Interviewer: An aspartate sits among the largely hydrophobic side chains of one helix in our target, the F420H(2)-dependent quinone reductase from Nocardia.

The target's sequence is MAARLVSAYGVGMTDYDRALIERFRANGGRLDAALGGAPLLLLHHVGARTGISRITPLGYFPCPDGSFAIVAANGGSPRHPGWYHNLLAHPDTSVEVGTETVPVRAEDLTGAARESLWNTLVTLAPGLGAFARRSGRTIPLLVLHRLDQAD

The starting minibinder, 70 residues long, is MNEYLKEFEKVNKELSKRMIGGDYDFEYRDEQVEKGMELLKKIAKTATEEEYEDAMLALHAFFRMFMAPD

Computed backbone of the complex, before any changes:
Amino acid sequence: MAARLVSAYGVGMTDYDRALIERFRANGGRLDAALGGAPLLLLHHVGARTGISRITPLGYFPCPDGSFAIVAANGGSPRHPGWYHNLLAHPDTSVEVGTETVPVRAEDLTGAARESLWNTLVTLAPGLGAFARRSGRTIPLLVLHRLDQAD
Amino acid sequence: MNEYLKEFEKVNKELSKRMIGGDYDFEYRDEQVEKGMELLKKIAKTATEEEYEDAMLALHAFFRMFMAPD
């Protein structure tokens, strides 16, 4: 059921993403309550196979050090989202957060660092555990490191 | 039409609560997506362009938050 709905709806969604992106930008990086009101960023990414530039709205978690965490849960799908593969191939990119465009480098967290952040996120949003169980895969966890900050 | 947006707001709030509370119901999610698609079809002939766009974006944002975006 869910896979059929995702397949039927997800194919050719570029026009719907364009409209959502326009709404995001018009509202200062916020969506009103009718659109869920959730914190979103606009991920800029480049097709790993195609080289085509894309912009994808994603939910994110702000990290204390100013970086952004994004979770490749793909709604509990057994497949990783396309943007995950794109970020592995082209990790230097940008995100739009609020009214700001931030240059970032994506890191695919592994090992103890991944497990530590995952446990923190699942404490904040236990439904991520449900997505992981439904997906049957290890959900990738990426940190987008800001490149515009002095360390 | 505005009634449909309020219904989708309730669904988003409920799923957000279940994300935080750990009682996430995938069948509820999928049923609400299906209802949303049917409601978009239903209002297409009576809604203003702005009303339809708002409803469609609410469903699409819902997909980005709770389904499997590409």

How do they meet?

Designer: That aspartate, D17, forms a salt bridge with R64 and a hydrogen bond with H60, both on the binder's third helix. Nearby, binder L57 lies against target A19, L20 and R23, while binder M19, Y24 and F26 gather around target F131. These structures are computed, not measured, as is every verdict on whether a change helps binding, hurts it or leaves it alone.

Interviewer: Each mutant is compared with the baseline, the best design so far. What does A68P do in the binder's tail?

Designer: It is predicted to weaken binding. A68 rests against target N74, and with proline there the binder has no reliable placement. Proline restricts the backbone, which may not suit this version of the tail.

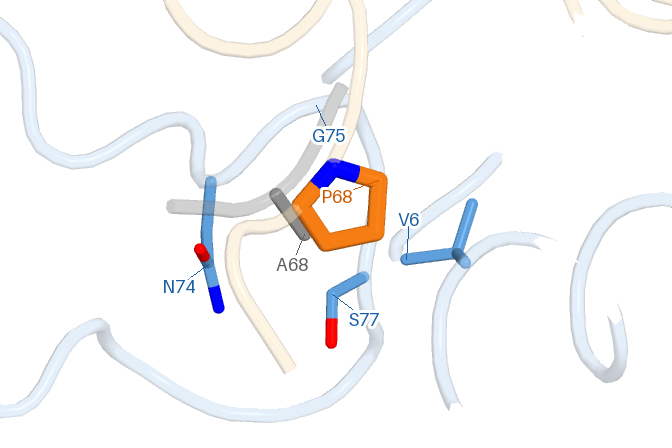
A68P near target V6, N74, G75 and S77, with the old side chain gray, the new one orange and target residues blue. Throughout, dashed lines are the polar contacts of just the one model drawn; the discussion ignores those that don't recur across predictions.

Interviewer: And A44K, in the second helix?

Designer: That change is predicted to strengthen binding, and it joins the baseline. Neither residue keeps a contact with the target. Elsewhere, binder Y24 gains packing with target A130, binder V33 with target L5, and binder E34 forms a salt bridge to target R4. Any benefit seems indirect.

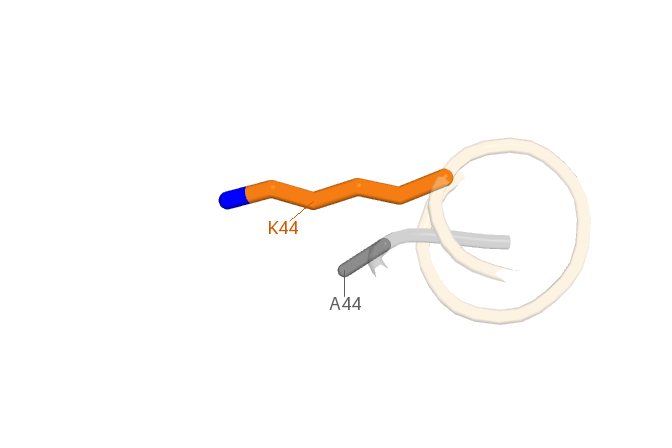
A44K, with no target residue close enough to be drawn.

Interviewer: What happens with M67G?

Designer: Predicted binding weakens, so methionine stays. It lies against target L5 and G75, whereas the glycine mutant cannot be placed with confidence. Removing the side chain and loosening the tail could both contribute.

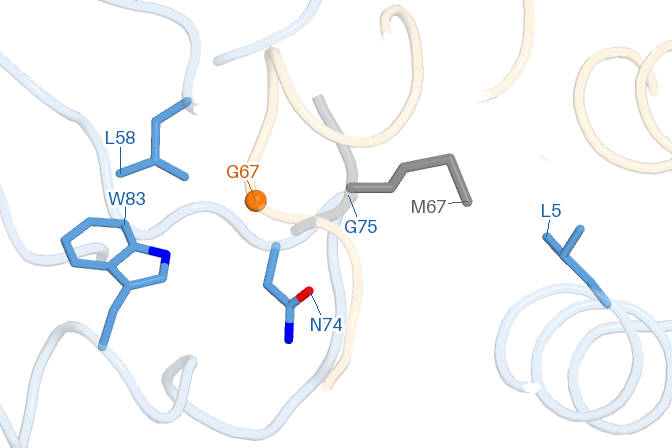
M67G laid onto the earlier design's pose, near target L5, L58, N74, G75 and W83.

Interviewer: How does F26Y fare?

Designer: It is predicted to weaken binding greatly. F26, on the second helix, nestles against target A130, F131 and R134, and tyrosine leaves the docking uncertain. My inference is that the added hydroxyl lacks either room or a hydrogen-bond partner in that patch.

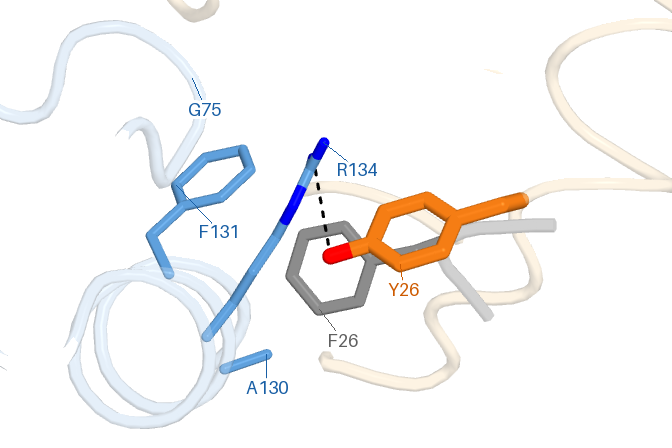
F26Y beside target G75, A130, F131 and R134.

Interviewer: What about P69Q, in the tail?

Designer: Binding is predicted to strengthen, and Q69 is carried forward. Proline makes a backbone hydrogen bond with target G82. Glutamine instead touches target L58, N74, P81 and W83, and hydrogen-bonds to the backbone of V71, A73 and N74, while its own backbone also bonds to N74. An amide can both donate and accept hydrogen bonds, which plausibly suits this exposed backbone and outweighs contacts lost at binder M37, M65 and F66.

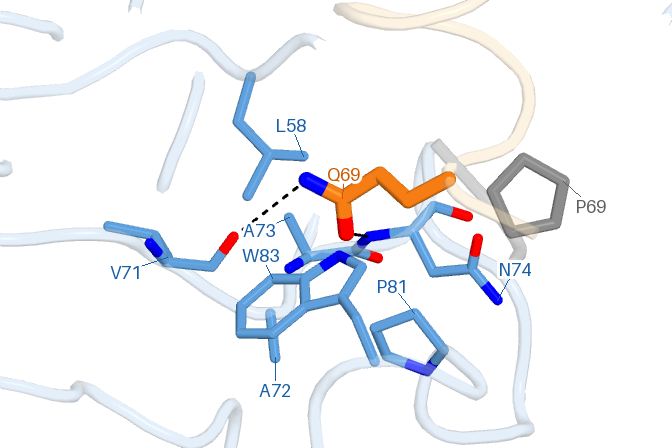
P69Q among target L58, V71, A73, N74, P81 and W83.

Interviewer: Where does L57Y lead?

Designer: To much weaker predicted binding. Leucine fits against target A19, L20 and R23, but the tyrosine mutant has no dependable bound arrangement. A long, rigid ring may be too bulky where these two helices meet.

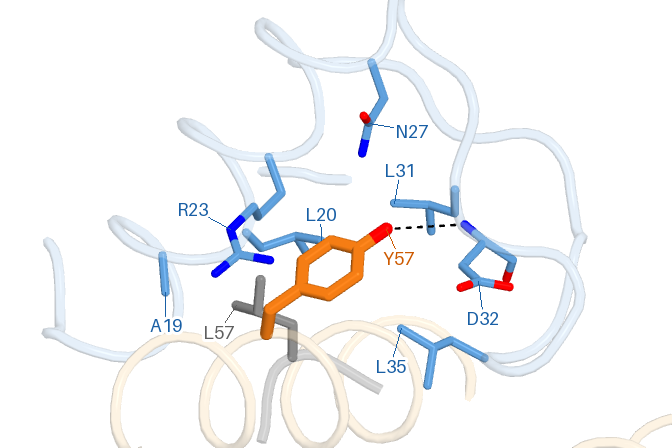
L57Y with target residues including A19, L20, R23 and L35.

Interviewer: And R64Q, farther along that helix?

Designer: It is expected to weaken binding sharply. Arginine leans on target M13 and pairs with D17, and with glutamine the model settles on no convincing complex. Glutamine is shorter and neutral, so losing the salt bridge is a likely cause.

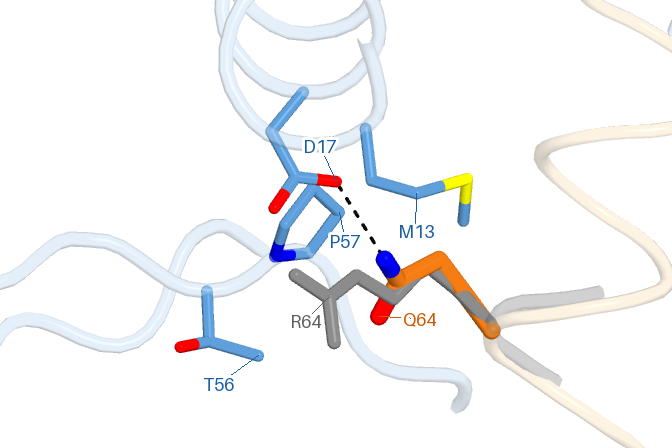
R64Q near target M13, D17, T56 and P57.

Interviewer: What does M37K do in the second helix?

Designer: It strengthens predicted binding and enters the baseline alongside A44K/P69Q. Methionine touches target L5 and Y9, while lysine keeps only Y9, presumably through its hydrocarbon stem. Elsewhere, binder N12 gains a hydrogen bond to target A34, and binder I20 engages target A125 and G127, though binder Y24 loses its packing. The local contacts alone don't explain the gain.

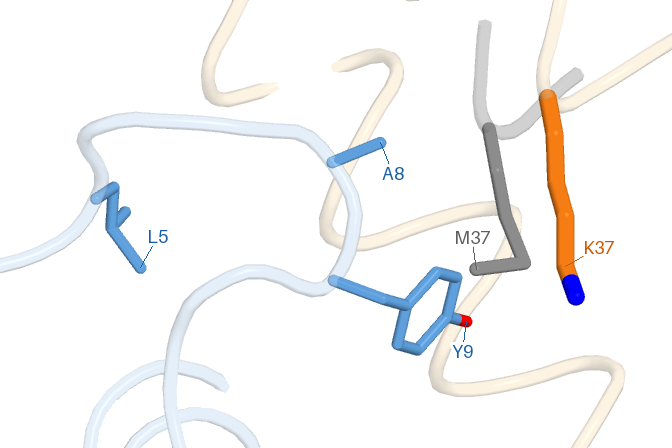
M37K beside target L5, A8 and Y9.

Interviewer: How about N12H, in the first helix?

Designer: Predicted binding is about the same, and N12 stays. Asparagine hydrogen-bonds to the backbone of target A34, whereas histidine only grazes A34, L35 and G36. That bond appears dispensable, or shifts in packing along the binder's third helix make up for it.

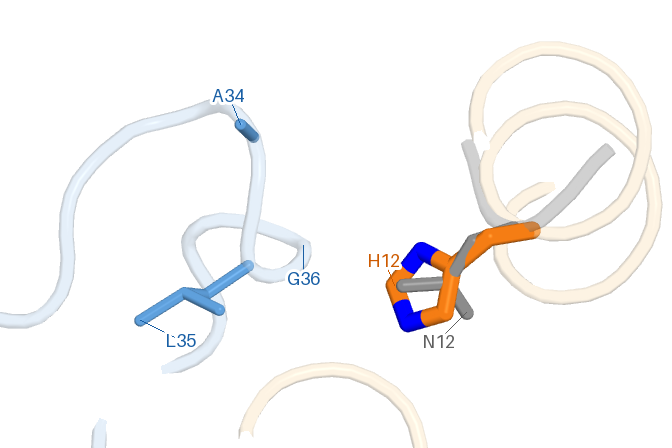
N12H next to target A34, L35 and G36.

Interviewer: What comes of M19V?

Designer: A large predicted weakening. Methionine reaches target F131, while valine just brushes it and G127. The neighbouring binder residue, I20, also loses its hold on target A125 and G127, and renewed packing by binder Y24 does not compensate. This position probably needs reach and flexibility that short, branched valine lacks.

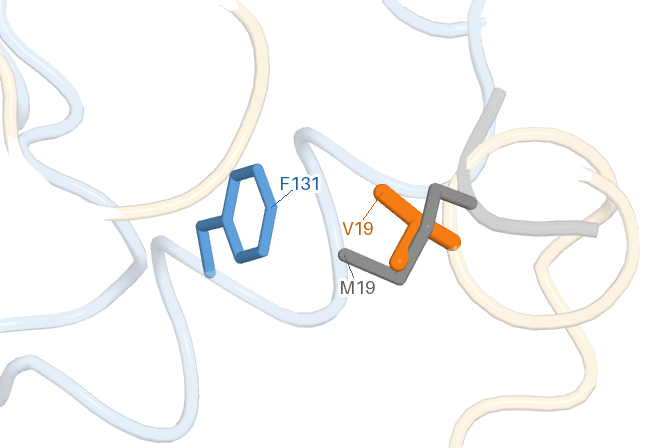
M19V beside target F131.

Interviewer: And L57F?

Designer: This mutant is predicted to bind far more weakly. In place of leucine's fit against target A19, L20 and R23, there is no trustworthy pose. Phenylalanine has no hydroxyl yet fares like tyrosine, which points to the ring's size or shape as the problem.

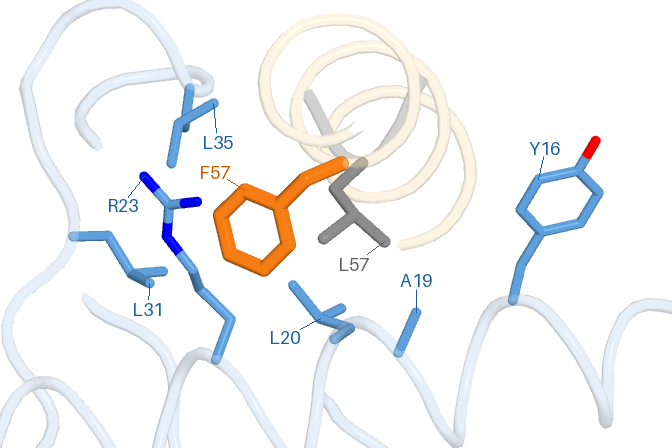
L57F among target Y16, A19, L20, R23, L31 and L35.

Interviewer: What does A68P do on the present baseline?

Designer: It leaves predicted binding essentially unchanged, and alanine is retained. Proline trades contact with target N74 for G75 and S77. The baseline now carries M37K/A44K/P69Q, so the earlier penalty depends on context. Having glutamine next door instead of another proline may matter, but no mutant isolates that.

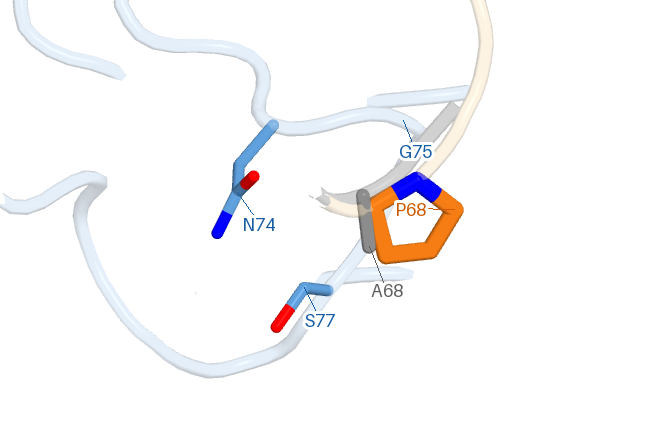
A68P near target N74, G75 and S77.

Interviewer: How does G21E turn out?

Designer: Weaker binding is predicted. Glycine, near the end of the first helix, skims target P126 and G127, and glutamate skims only P126. Such faint contacts explain little, although a charge may be unwelcome beside this nonpolar stretch.

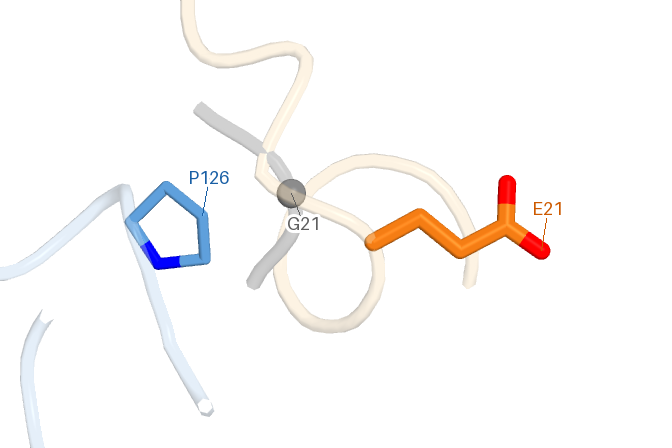
G21E beside target P126.

Interviewer: What about L59H, in the third helix?

Designer: Computed binding holds roughly steady, and the baseline stands. Leucine lies against target Y9, while histidine makes no lasting contact, so that packing seems to contribute little.

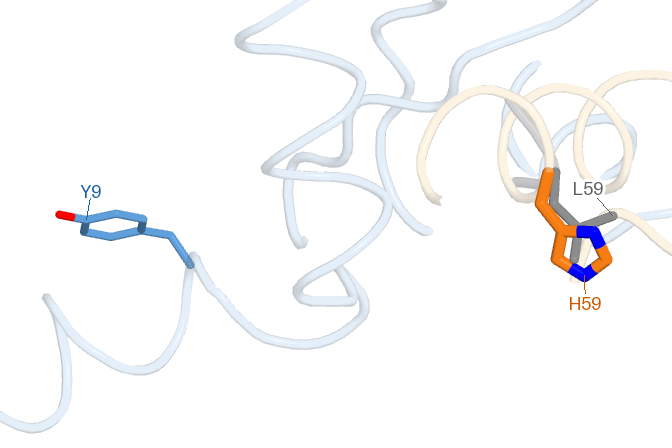
L59H near target Y9.

Interviewer: And I20W?

Designer: It is predicted to weaken binding. Both residues touch target A125, but tryptophan loses the backbone-to-backbone hydrogen bond with target G127. The larger side chain may hold the two main chains out of alignment.

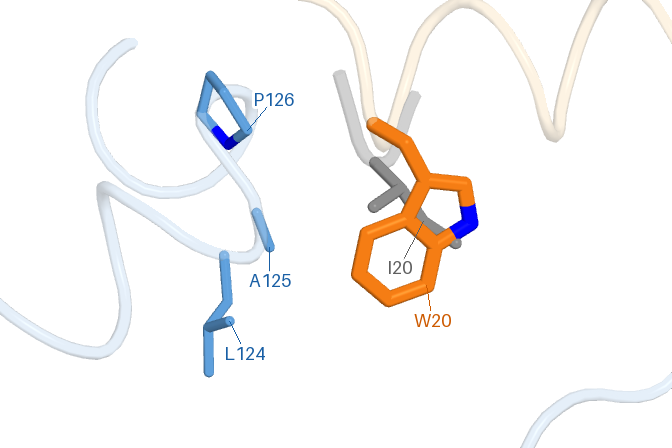
I20W alongside target L124, A125 and P126.

Interviewer: What does Y24F do, in the loop after the first helix?

Designer: The prediction is stronger binding, and the change is kept. Tyrosine makes only glancing contact with target G127, A130 and F131, whereas phenylalanine settles onto A130 and F131. Without its hydroxyl, the ring probably sits more easily on this hydrophobic surface, echoing the preference at binder position 26.

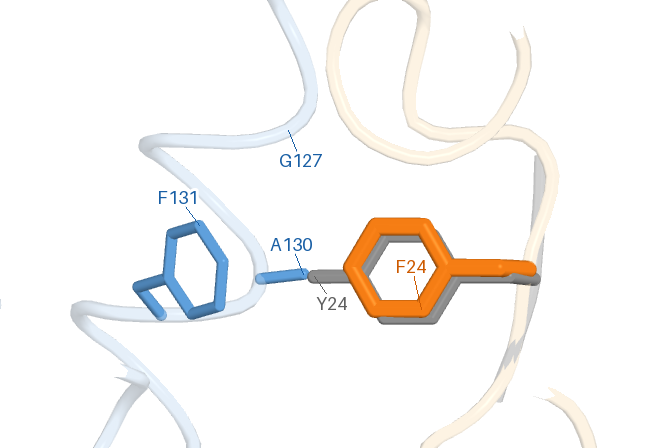
Y24F beside target G127, A130 and F131.

Interviewer: How does E9L fare, in the first helix?

Designer: It makes no appreciable difference to predicted binding, so E9 stays. On this baseline neither glutamate nor leucine holds a contact with the target, and the added hydrophobic surface apparently goes unused.

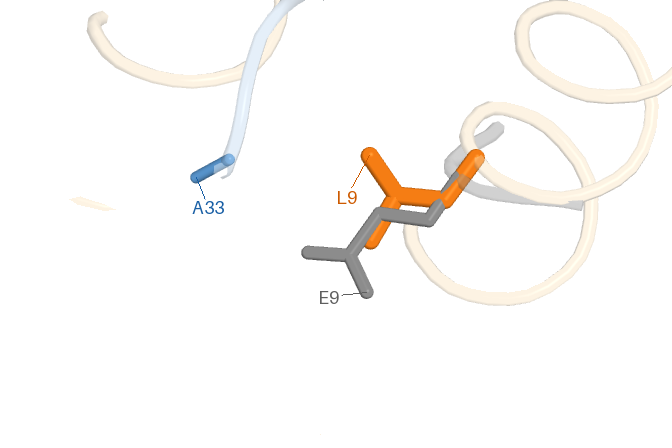
E9L near target A33.

Interviewer: Which design comes out best overall?

Designer: The one carrying Y24F/M37K/A44K/P69Q. It is predicted to bind far more strongly than the start, and its interface is modelled with confidence.

Its sequence is MNEYLKEFEKVNKELSKRMIGGDFDFEYRDEQVEKGKELLKKIKKTATEEEYEDAMLALHAFFRMFMAQD

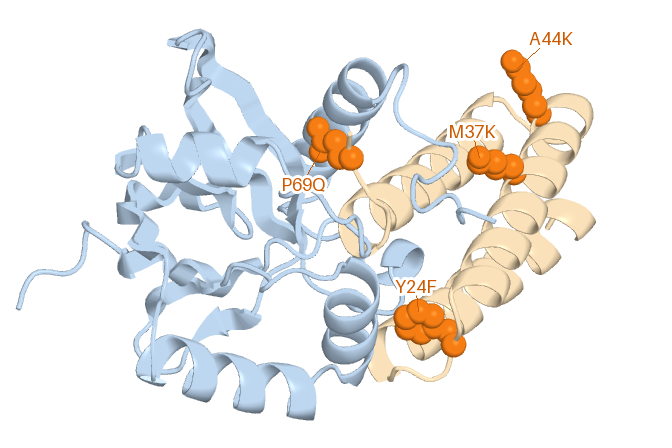
The whole final complex, with the target pale blue, the binder pale orange and side chains that differ from the start as orange spheres.

Interviewer: So what does this target want from a binder?

Designer: The predictions favor two main anchors. One is the binder's third helix, with arginine at 64 to pair with target D17 and leucine at 57 against target A19, L20 and R23. In the model, binder H60 also bonds to D17, and binder E53 and D54 pair with R23, though no mutant tests them.

The other is a hydrophobic cluster around target F131, with a long methionine at binder position 19 and phenylalanines at 24 and 26. Beside it, isoleucine at 20 keeps a backbone bond to target G127, and glycine is preferred to glutamate at 21. In the tail, the predictions favor methionine over glycine at 67, and glutamine at 69 near target N74, although only its backbone bond persists in the final model. Lysines at 37 and 44 are favored for less clear reasons, while positions 9, 12 and 59 tolerate the changes tried.

The changes to avoid most, by these predictions, are aromatic rings at 57, a ring hydroxyl at 26, a short branched side chain at 19 and loss of the positive charge at 64.